The target is a DUF327 domain-containing protein from unclassified Bacillota.

Target sequence: MSMKVGRRRAEPGTVTTGRGTAWRGQARSTAFQDELRVRQAELQAETERTIADVDAAAARLRAELSLEALREYKEAIRQAVSAALARMYAVQAETGFGRGGRRRLLFVVRTIDAKLEEMTRMLLARERDNLALVARLDEIRGLLLDLYQ

Starting binder: DLLKKAEKLFKLLSKIGDKYERVEEIIKKNPDLSKEEKKELKKIAKKLDKKEEKVFKALIKVFMKMEEEE

Folding the sequences together gives this model.
């Protein structure tokens, strides 16, 4: 391969015109950029879908204030947390697995869990404090977004 | 709820992290420590960091297993 480095790929178009050579180089660069664009869009779409599922469950919980809606919300949160953790494991970037990152992630997950327990207690006690429930939902959403940074 | 199946690992991670932070605080707050004393404390912190990472990876695997089986 390296002995064919002058190779040239010189098959169609290389020797003919500068336009052919530039076009071929541009075509490879464009195909590579398209591949990167598709992968970035896939990751963004997955993140958006996960957050949308949480938002939908949160809206249902706000409207119904029921243990069934809370159970669905907890499941959406669990799936979002699991997806974020799996994504971090797959990447294994140095910044993602540094000690600071591990401590931050542990704190965020524990805090989400504690707030979910508080919401459960509020609904079981039939507390009428909708403002406190909304505050917990907003706090958990912010914590989830921290996991996806 | 969220942490029920992994509660032991989360508690262990918290304990290891707290010990690490305590060792780092001792080093920071005691500038008169000898070079040998600082070396020993840093060795302890390095061991705690390695242990924390191992337990952290185990925790992630538990979450991945829970998704697979449900």

Structures and effects on binding alike are computed from a model of the interface, not measured.

## Variant 1

The binder's Leu13 rests on target Leu106, Ile60 lies against Tyr89 and Phe97, and Met64 grazes Ala86 and Tyr89. Does L13A/I60L/M64K favour predicted binding or disfavour it?

It favours it, and this variant becomes the incumbent, the design to build on and beat. Leu60 nestles among target Leu85, Met88, Tyr89 and Gln92, Lys64 leans on Tyr89, and Ala13 makes little contact. Leucine may fit this largely hydrophobic patch better, though the changes share the credit.

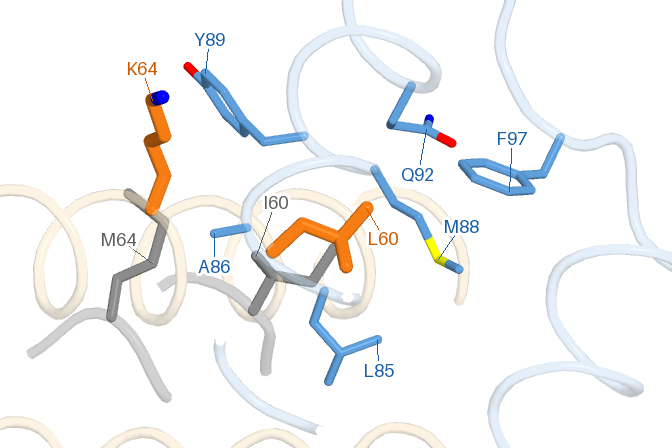
I60L/M64K near target Leu85, Met88 and Tyr89, with old side chains gray, new ones orange and target residues blue. Here and below, any dashes link polar atoms that lie close in one sampled model; the discussion ignores those that don't recur across predictions.

## Variant 2

Binder Ala13 brushes target Arg103 and Leu106, Tyr20 meets Arg99, Leu60 occupies its patch, and Glu67 touches Ala86. Might A13G/Y20F/L60A/E67D be expected to bind more poorly?

Yes, far more poorly, with no reliable placement on the target. Alanine probably leaves the patch underfilled, and glycine may loosen the first helix.

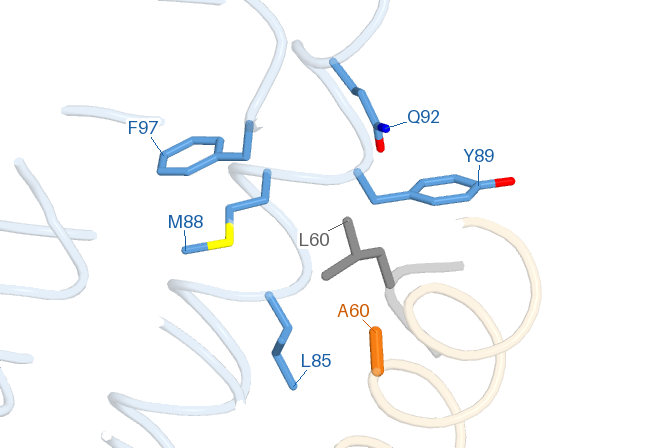
L60A beside target Leu85, Met88 and Tyr89.

## Variant 3

On the binder's second helix, Asp49 and Glu52 form salt bridges with target Arg99 and Arg102, and Glu52 also reaches Arg103. Ala13 hardly touches the target. Does A13G/D49M/E52R show enhanced predicted affinity?

No, greatly diminished, and the complex is uncertain. Removing both acids and pointing an arginine at other arginines plausibly turns attraction into repulsion.

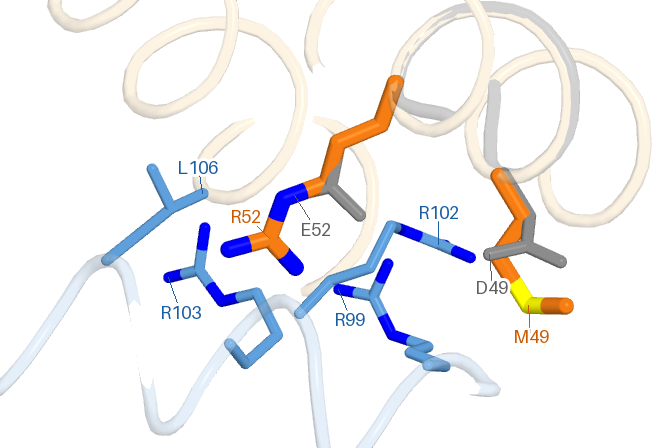
E52R/D49M overlaid on the incumbent's pose, near target Arg99, Arg102 and Arg103.

## Variant 4

Beside Glu52 and its salt bridges, binder Glu53 hydrogen-bonds to target Gln92, Lys57 rests on Gln92, and Lys61 on Tyr89. Assuming E52P/E53K/K57R/K61D were built, would it beat the incumbent?

Probably not; it is predicted to fall far short, without a dependable binding position. Proline both removes an acid and tends to break helices.

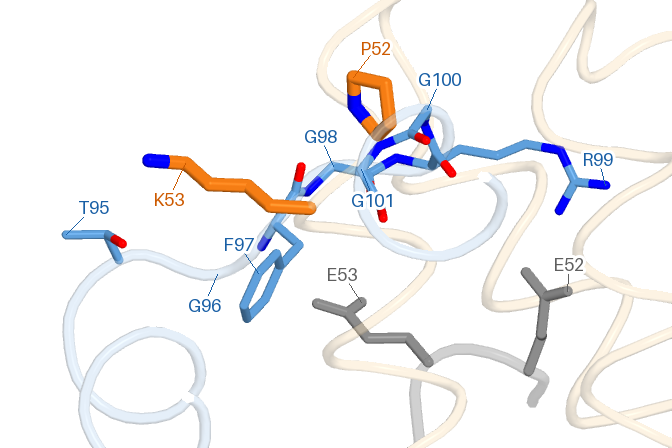
E52P/E53K overlaid on the incumbent's pose, near target Phe97 and Arg99.

## Variant 5

Binder Gly17 hydrogen-bonds to target Arg99 through its backbone, and Phe63 lies on Ser82 and Leu85. Weaker or stronger: the binder with G17D/F63I?

Stronger, by prediction, so both changes carry forward. Asp17 forms a salt bridge with target Arg99 and touches Leu106, while Ile63 adds Ala86 to the old contacts. Charge pairing, snugger packing or both could be responsible.

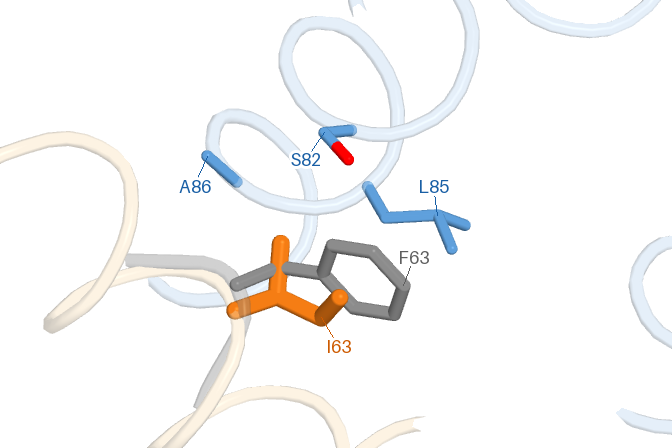
F63I against target Ser82, Leu85 and Ala86.

## Variant 6

Binder Phe10 spans target Leu106, Val109 and Arg110, while Glu53 now only skims Gln92 and Arg102. Does F10L/E53N help or hurt modelled binding?

It hurts badly. Asn53 gains a hydrogen bond to target Arg102, but Leu10 reaches only Val109. The loss of the broad aromatic ring is the likelier cause.

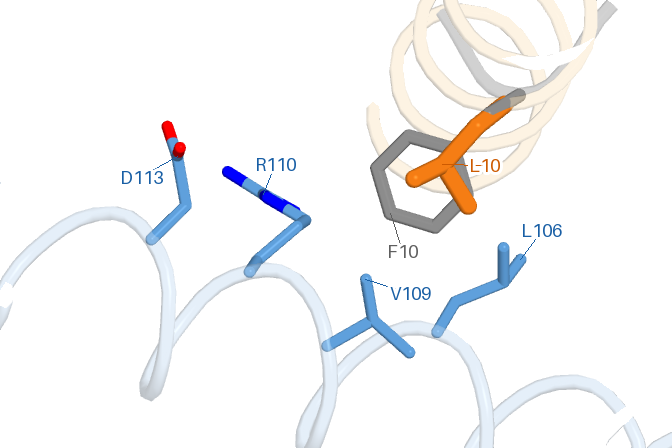
F10L near target Leu106, Val109 and Arg110.

## Variant 7

Binder Leu3 rests on target Arg78, Asp18 pairs with Arg110, Tyr20 meets Arg99, and Ile63 covers Ser82, Leu85 and Ala86. Might L3N/D18P/Y20N/I63A be expected to bind more poorly?

Yes, much more poorly, and no convincing complex emerges. A proline within the first helix, a lost acid and reduced hydrophobic bulk could each contribute.

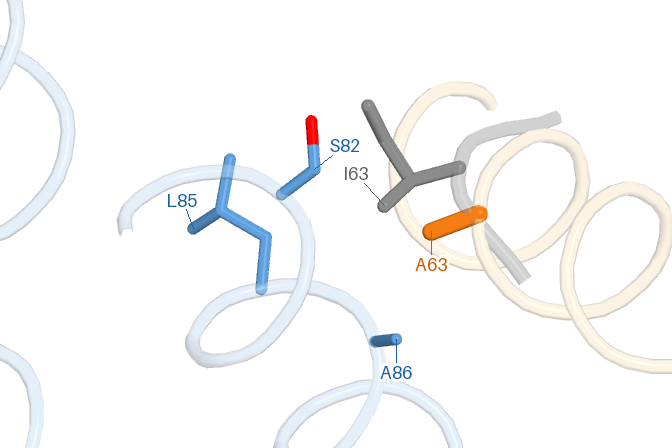
I63A overlaid on the incumbent's pose, near target Ser82, Leu85 and Ala86.

## Variant 8

Binder Asp17 and Glu52 both pair with target Arg99, Glu52 also with Arg102, and Glu53 sits loosely nearby. Does D17G/E52N/E53R enhance computed affinity?

No, it drops sharply, and the binder's position becomes unclear. Trading these acids for neutral or positive residues probably suits the arginine-rich surface poorly.

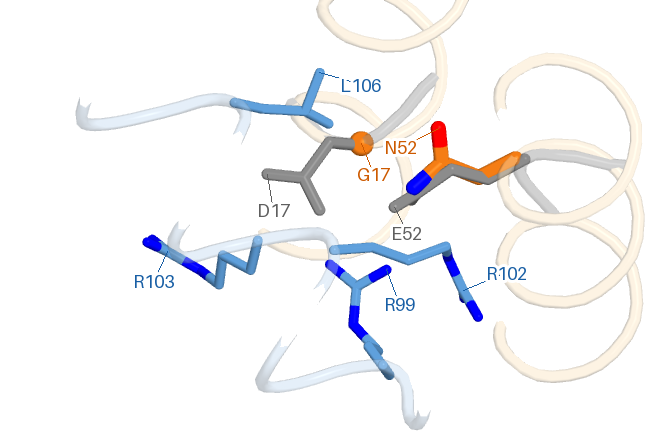
D17G/E52N overlaid on the incumbent's pose, near target Arg99 and Arg102.

## Variant 9

Binder Asp49 bridges target Arg99 and Arg102. Glu67 lies on Ser82 and Ala86 and hydrogen-bonds to the backbone of Ala83. If D49S/E67D were built, would it outdo the incumbent?

Probably not; the model puts it far behind and cannot place it reliably. Serine cannot form salt bridges, and aspartate may be too short at position 67.

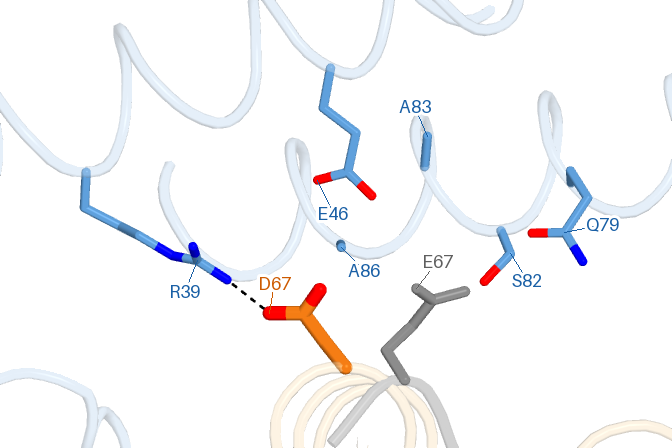
E67D near target Ser82, Ala83 and Ala86.

## Variant 10

Binder Tyr20 lies against target Arg99, and Lys64 against Tyr89. Weaker or stronger: the binder with Y20K/K64E?

Much weaker in the prediction, with no trustworthy structure. Lys20 would bring positive charge toward the target's arginines, and Glu64 may suit the tyrosine ring less well than lysine.

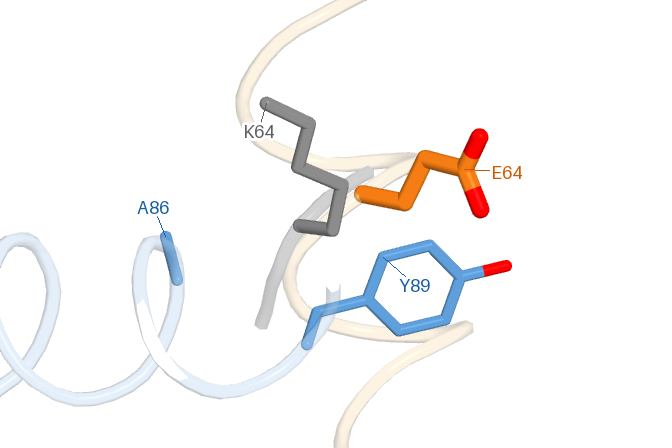
K64E overlaid on the incumbent's pose, near target Ala86 and Tyr89.

## Variant 11

Binder Glu21 pairs with target Arg99 and Arg103, Glu53 makes slight contact, and Leu60 sits among Leu85, Met88, Tyr89, Gln92 and Phe97. Does E21R/E53R/L60Y favour predicted binding or disfavour it?

It disfavours it. Arg21 faces the like charge of target Arg103, Arg53 lies on Arg102, and Tyr60 touches only Ala86 and Tyr89. Repulsion and an oversized ring are both plausible causes.

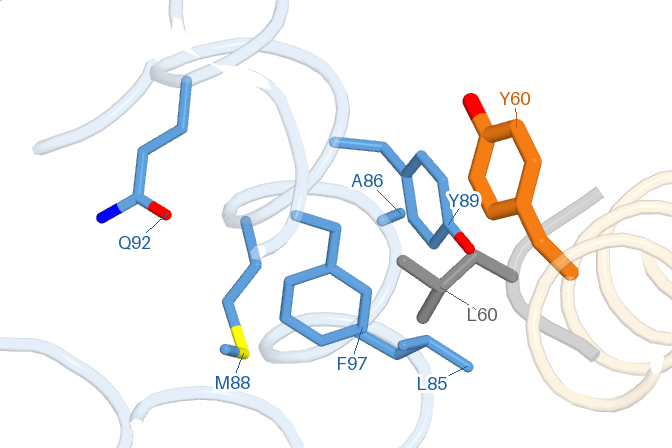
L60Y near target Leu85, Ala86 and Tyr89.

## Variant 12

Binder Tyr20 and Glu21 both engage target Arg99, while Met66 grazes Arg78 and Ser82. Might Y20R/E21K/M66R be expected to bind more poorly?

Yes, by a wide margin. Arg20 ends up near target Arg103 and Lys21 near Arg110, while Arg66 remains peripheral. Binder Asp17 and Glu52 also lose their bridges to Arg99, suggesting that added positive charge disturbs the wider network.

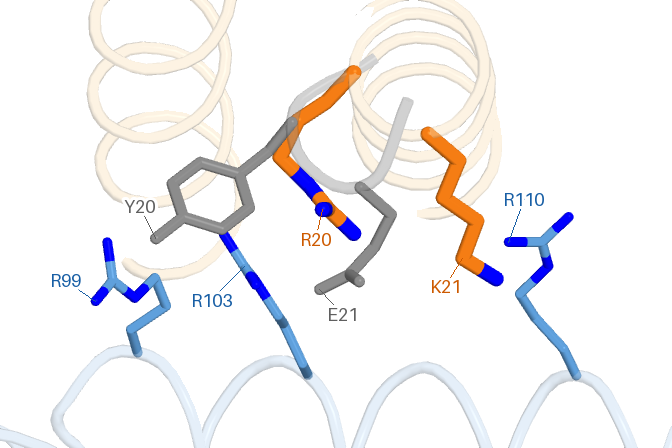
E21K/Y20R near target Arg99, Arg103 and Arg110.

## Variant 13

Binder Ser14 touches target Arg110, and Glu21 bridges Arg99 and Arg103. Does S14Y/E21Q show enhanced modelled affinity?

No, it is heavily diminished. Tyr14 lies on target Leu106 and Arg110, and binder Phe10 loses both, as if crowded out. Neutral Gln21 still touches Arg103 but gives up the salt bridges.

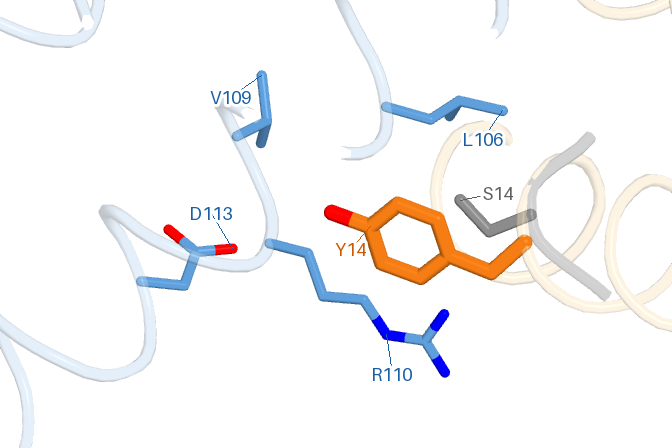
S14Y beside target Leu106 and Arg110.

## Variant 14

Binder Phe10 covers target Leu106, Val109 and Arg110, Asp17 and Tyr20 engage Arg99, and Lys61 rests on Tyr89. Once built, would F10Y/D17T/Y20E/K61R beat the incumbent?

Probably not; they are predicted to be about even, so the incumbent stays. Tyr10 keeps the ring's contacts and hydrogen-bonds to target Asp113, and Arg61 stays on Tyr89. Thr17 loses its salt bridge and other binder acids let go of Arg99, but Glu20 and Glu24 pair with Arg99 and Arg103, perhaps compensating.

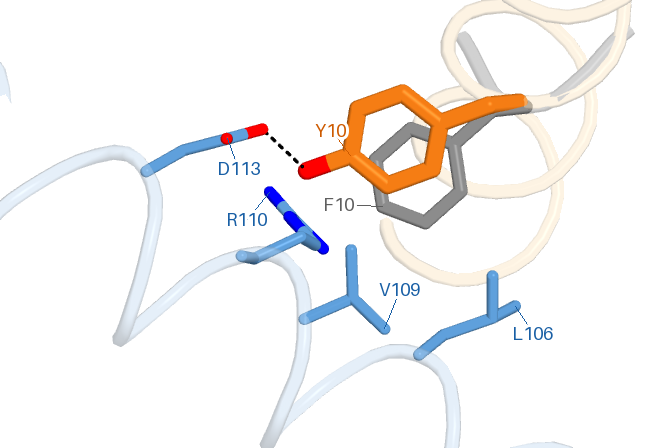
F10Y near target Leu106, Val109, Arg110 and Asp113.

## Variant 15

Binder Glu53 and Met66 only skim the target, Leu59 has no lasting contact, and Glu67 meets target Ser82, Ala83 and Ala86. Weaker or stronger: the binder with E53N/L59W/M66I/E67Q?

Stronger, the model predicts, making this the incumbent. Trp59 reaches target Leu85, Leu106 and Val109, Asn53 hydrogen-bonds to Arg102, Gln67 keeps the same neighbours, and Ile66 contributes little contact. The new hydrophobic packing is a likely source of the gain, though no variant isolates it. Asn53's presence here also strengthens the suspicion that F10L caused the earlier drop.

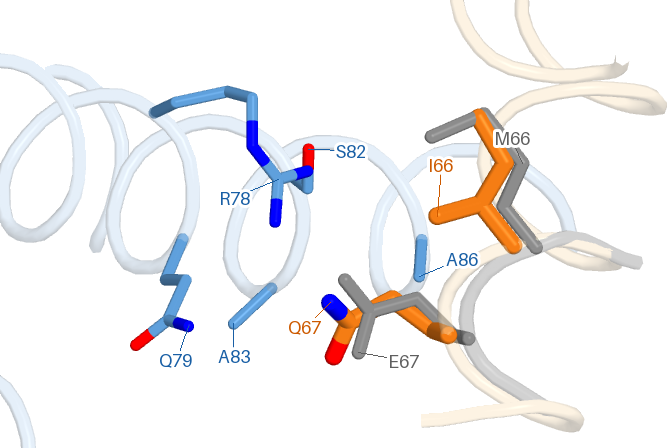
E67Q/M66I near target Arg78, Ser82, Ala83 and Ala86.

## Variant 16

Binder Asp49 and Glu52 still pair with target Arg99 and Arg102. Does D49S/E52D favour computed binding or disfavour it?

It strongly disfavours it, leaving no credible complex. One charge is gone and the other sits on a shorter side chain, which may not reach the arginines.

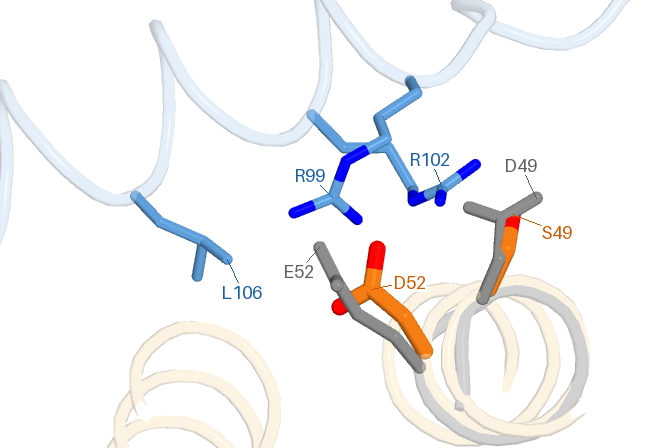
E52D/D49S overlaid on the incumbent's pose, near target Arg99 and Arg102.

## What the target wants

The best design is variant 15, which carries L13A/G17D/E53N/L59W/I60L/F63I/M64K/M66I/E67Q. It is predicted to bind far better than the start, with a confidently modelled interface.

Final binder: DLLKKAEKLFKLASKIDDKYERVEEIIKKNPDLSKEEKKELKKIAKKLDKKENKVFKAWLKVIKKIQEEE

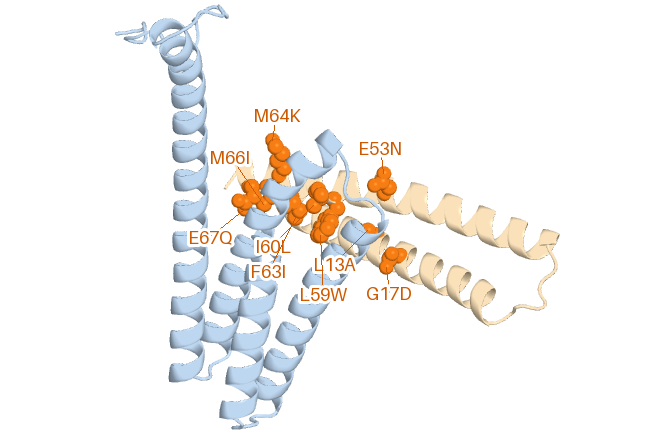
The final complex, with the target pale blue, the binder pale orange and changed side chains as orange spheres.

The predictions favour acids facing the target's arginines: binder Asp17 and Glu21 toward Arg99 and Arg103, Asp18 toward Arg110, and Asp49 and Glu52 toward Arg99 and Arg102. The first helix seems to tolerate relocating an acid, whereas every variant altering position 49 or 52 fares far worse, albeit alongside other changes.

They also favour well-fitted hydrophobic side chains: an aromatic ring at binder position 10 over target Leu106 and Val109, Phe56 against Phe97 and Leu105, Trp59 between Leu85 and Leu106, Leu60 by Met88 and Tyr89, and Ile63 by Ser82 and Ala86. At the edges, binder Asn53 suits target Arg102, and Glu or Gln at 67 suits Ala86.

The modelled setbacks argue against positive charge at binder positions 20, 21, 52 and 53, proline within the helices, bulk at 14 or 60, and smaller side chains at 10, 60 or 67.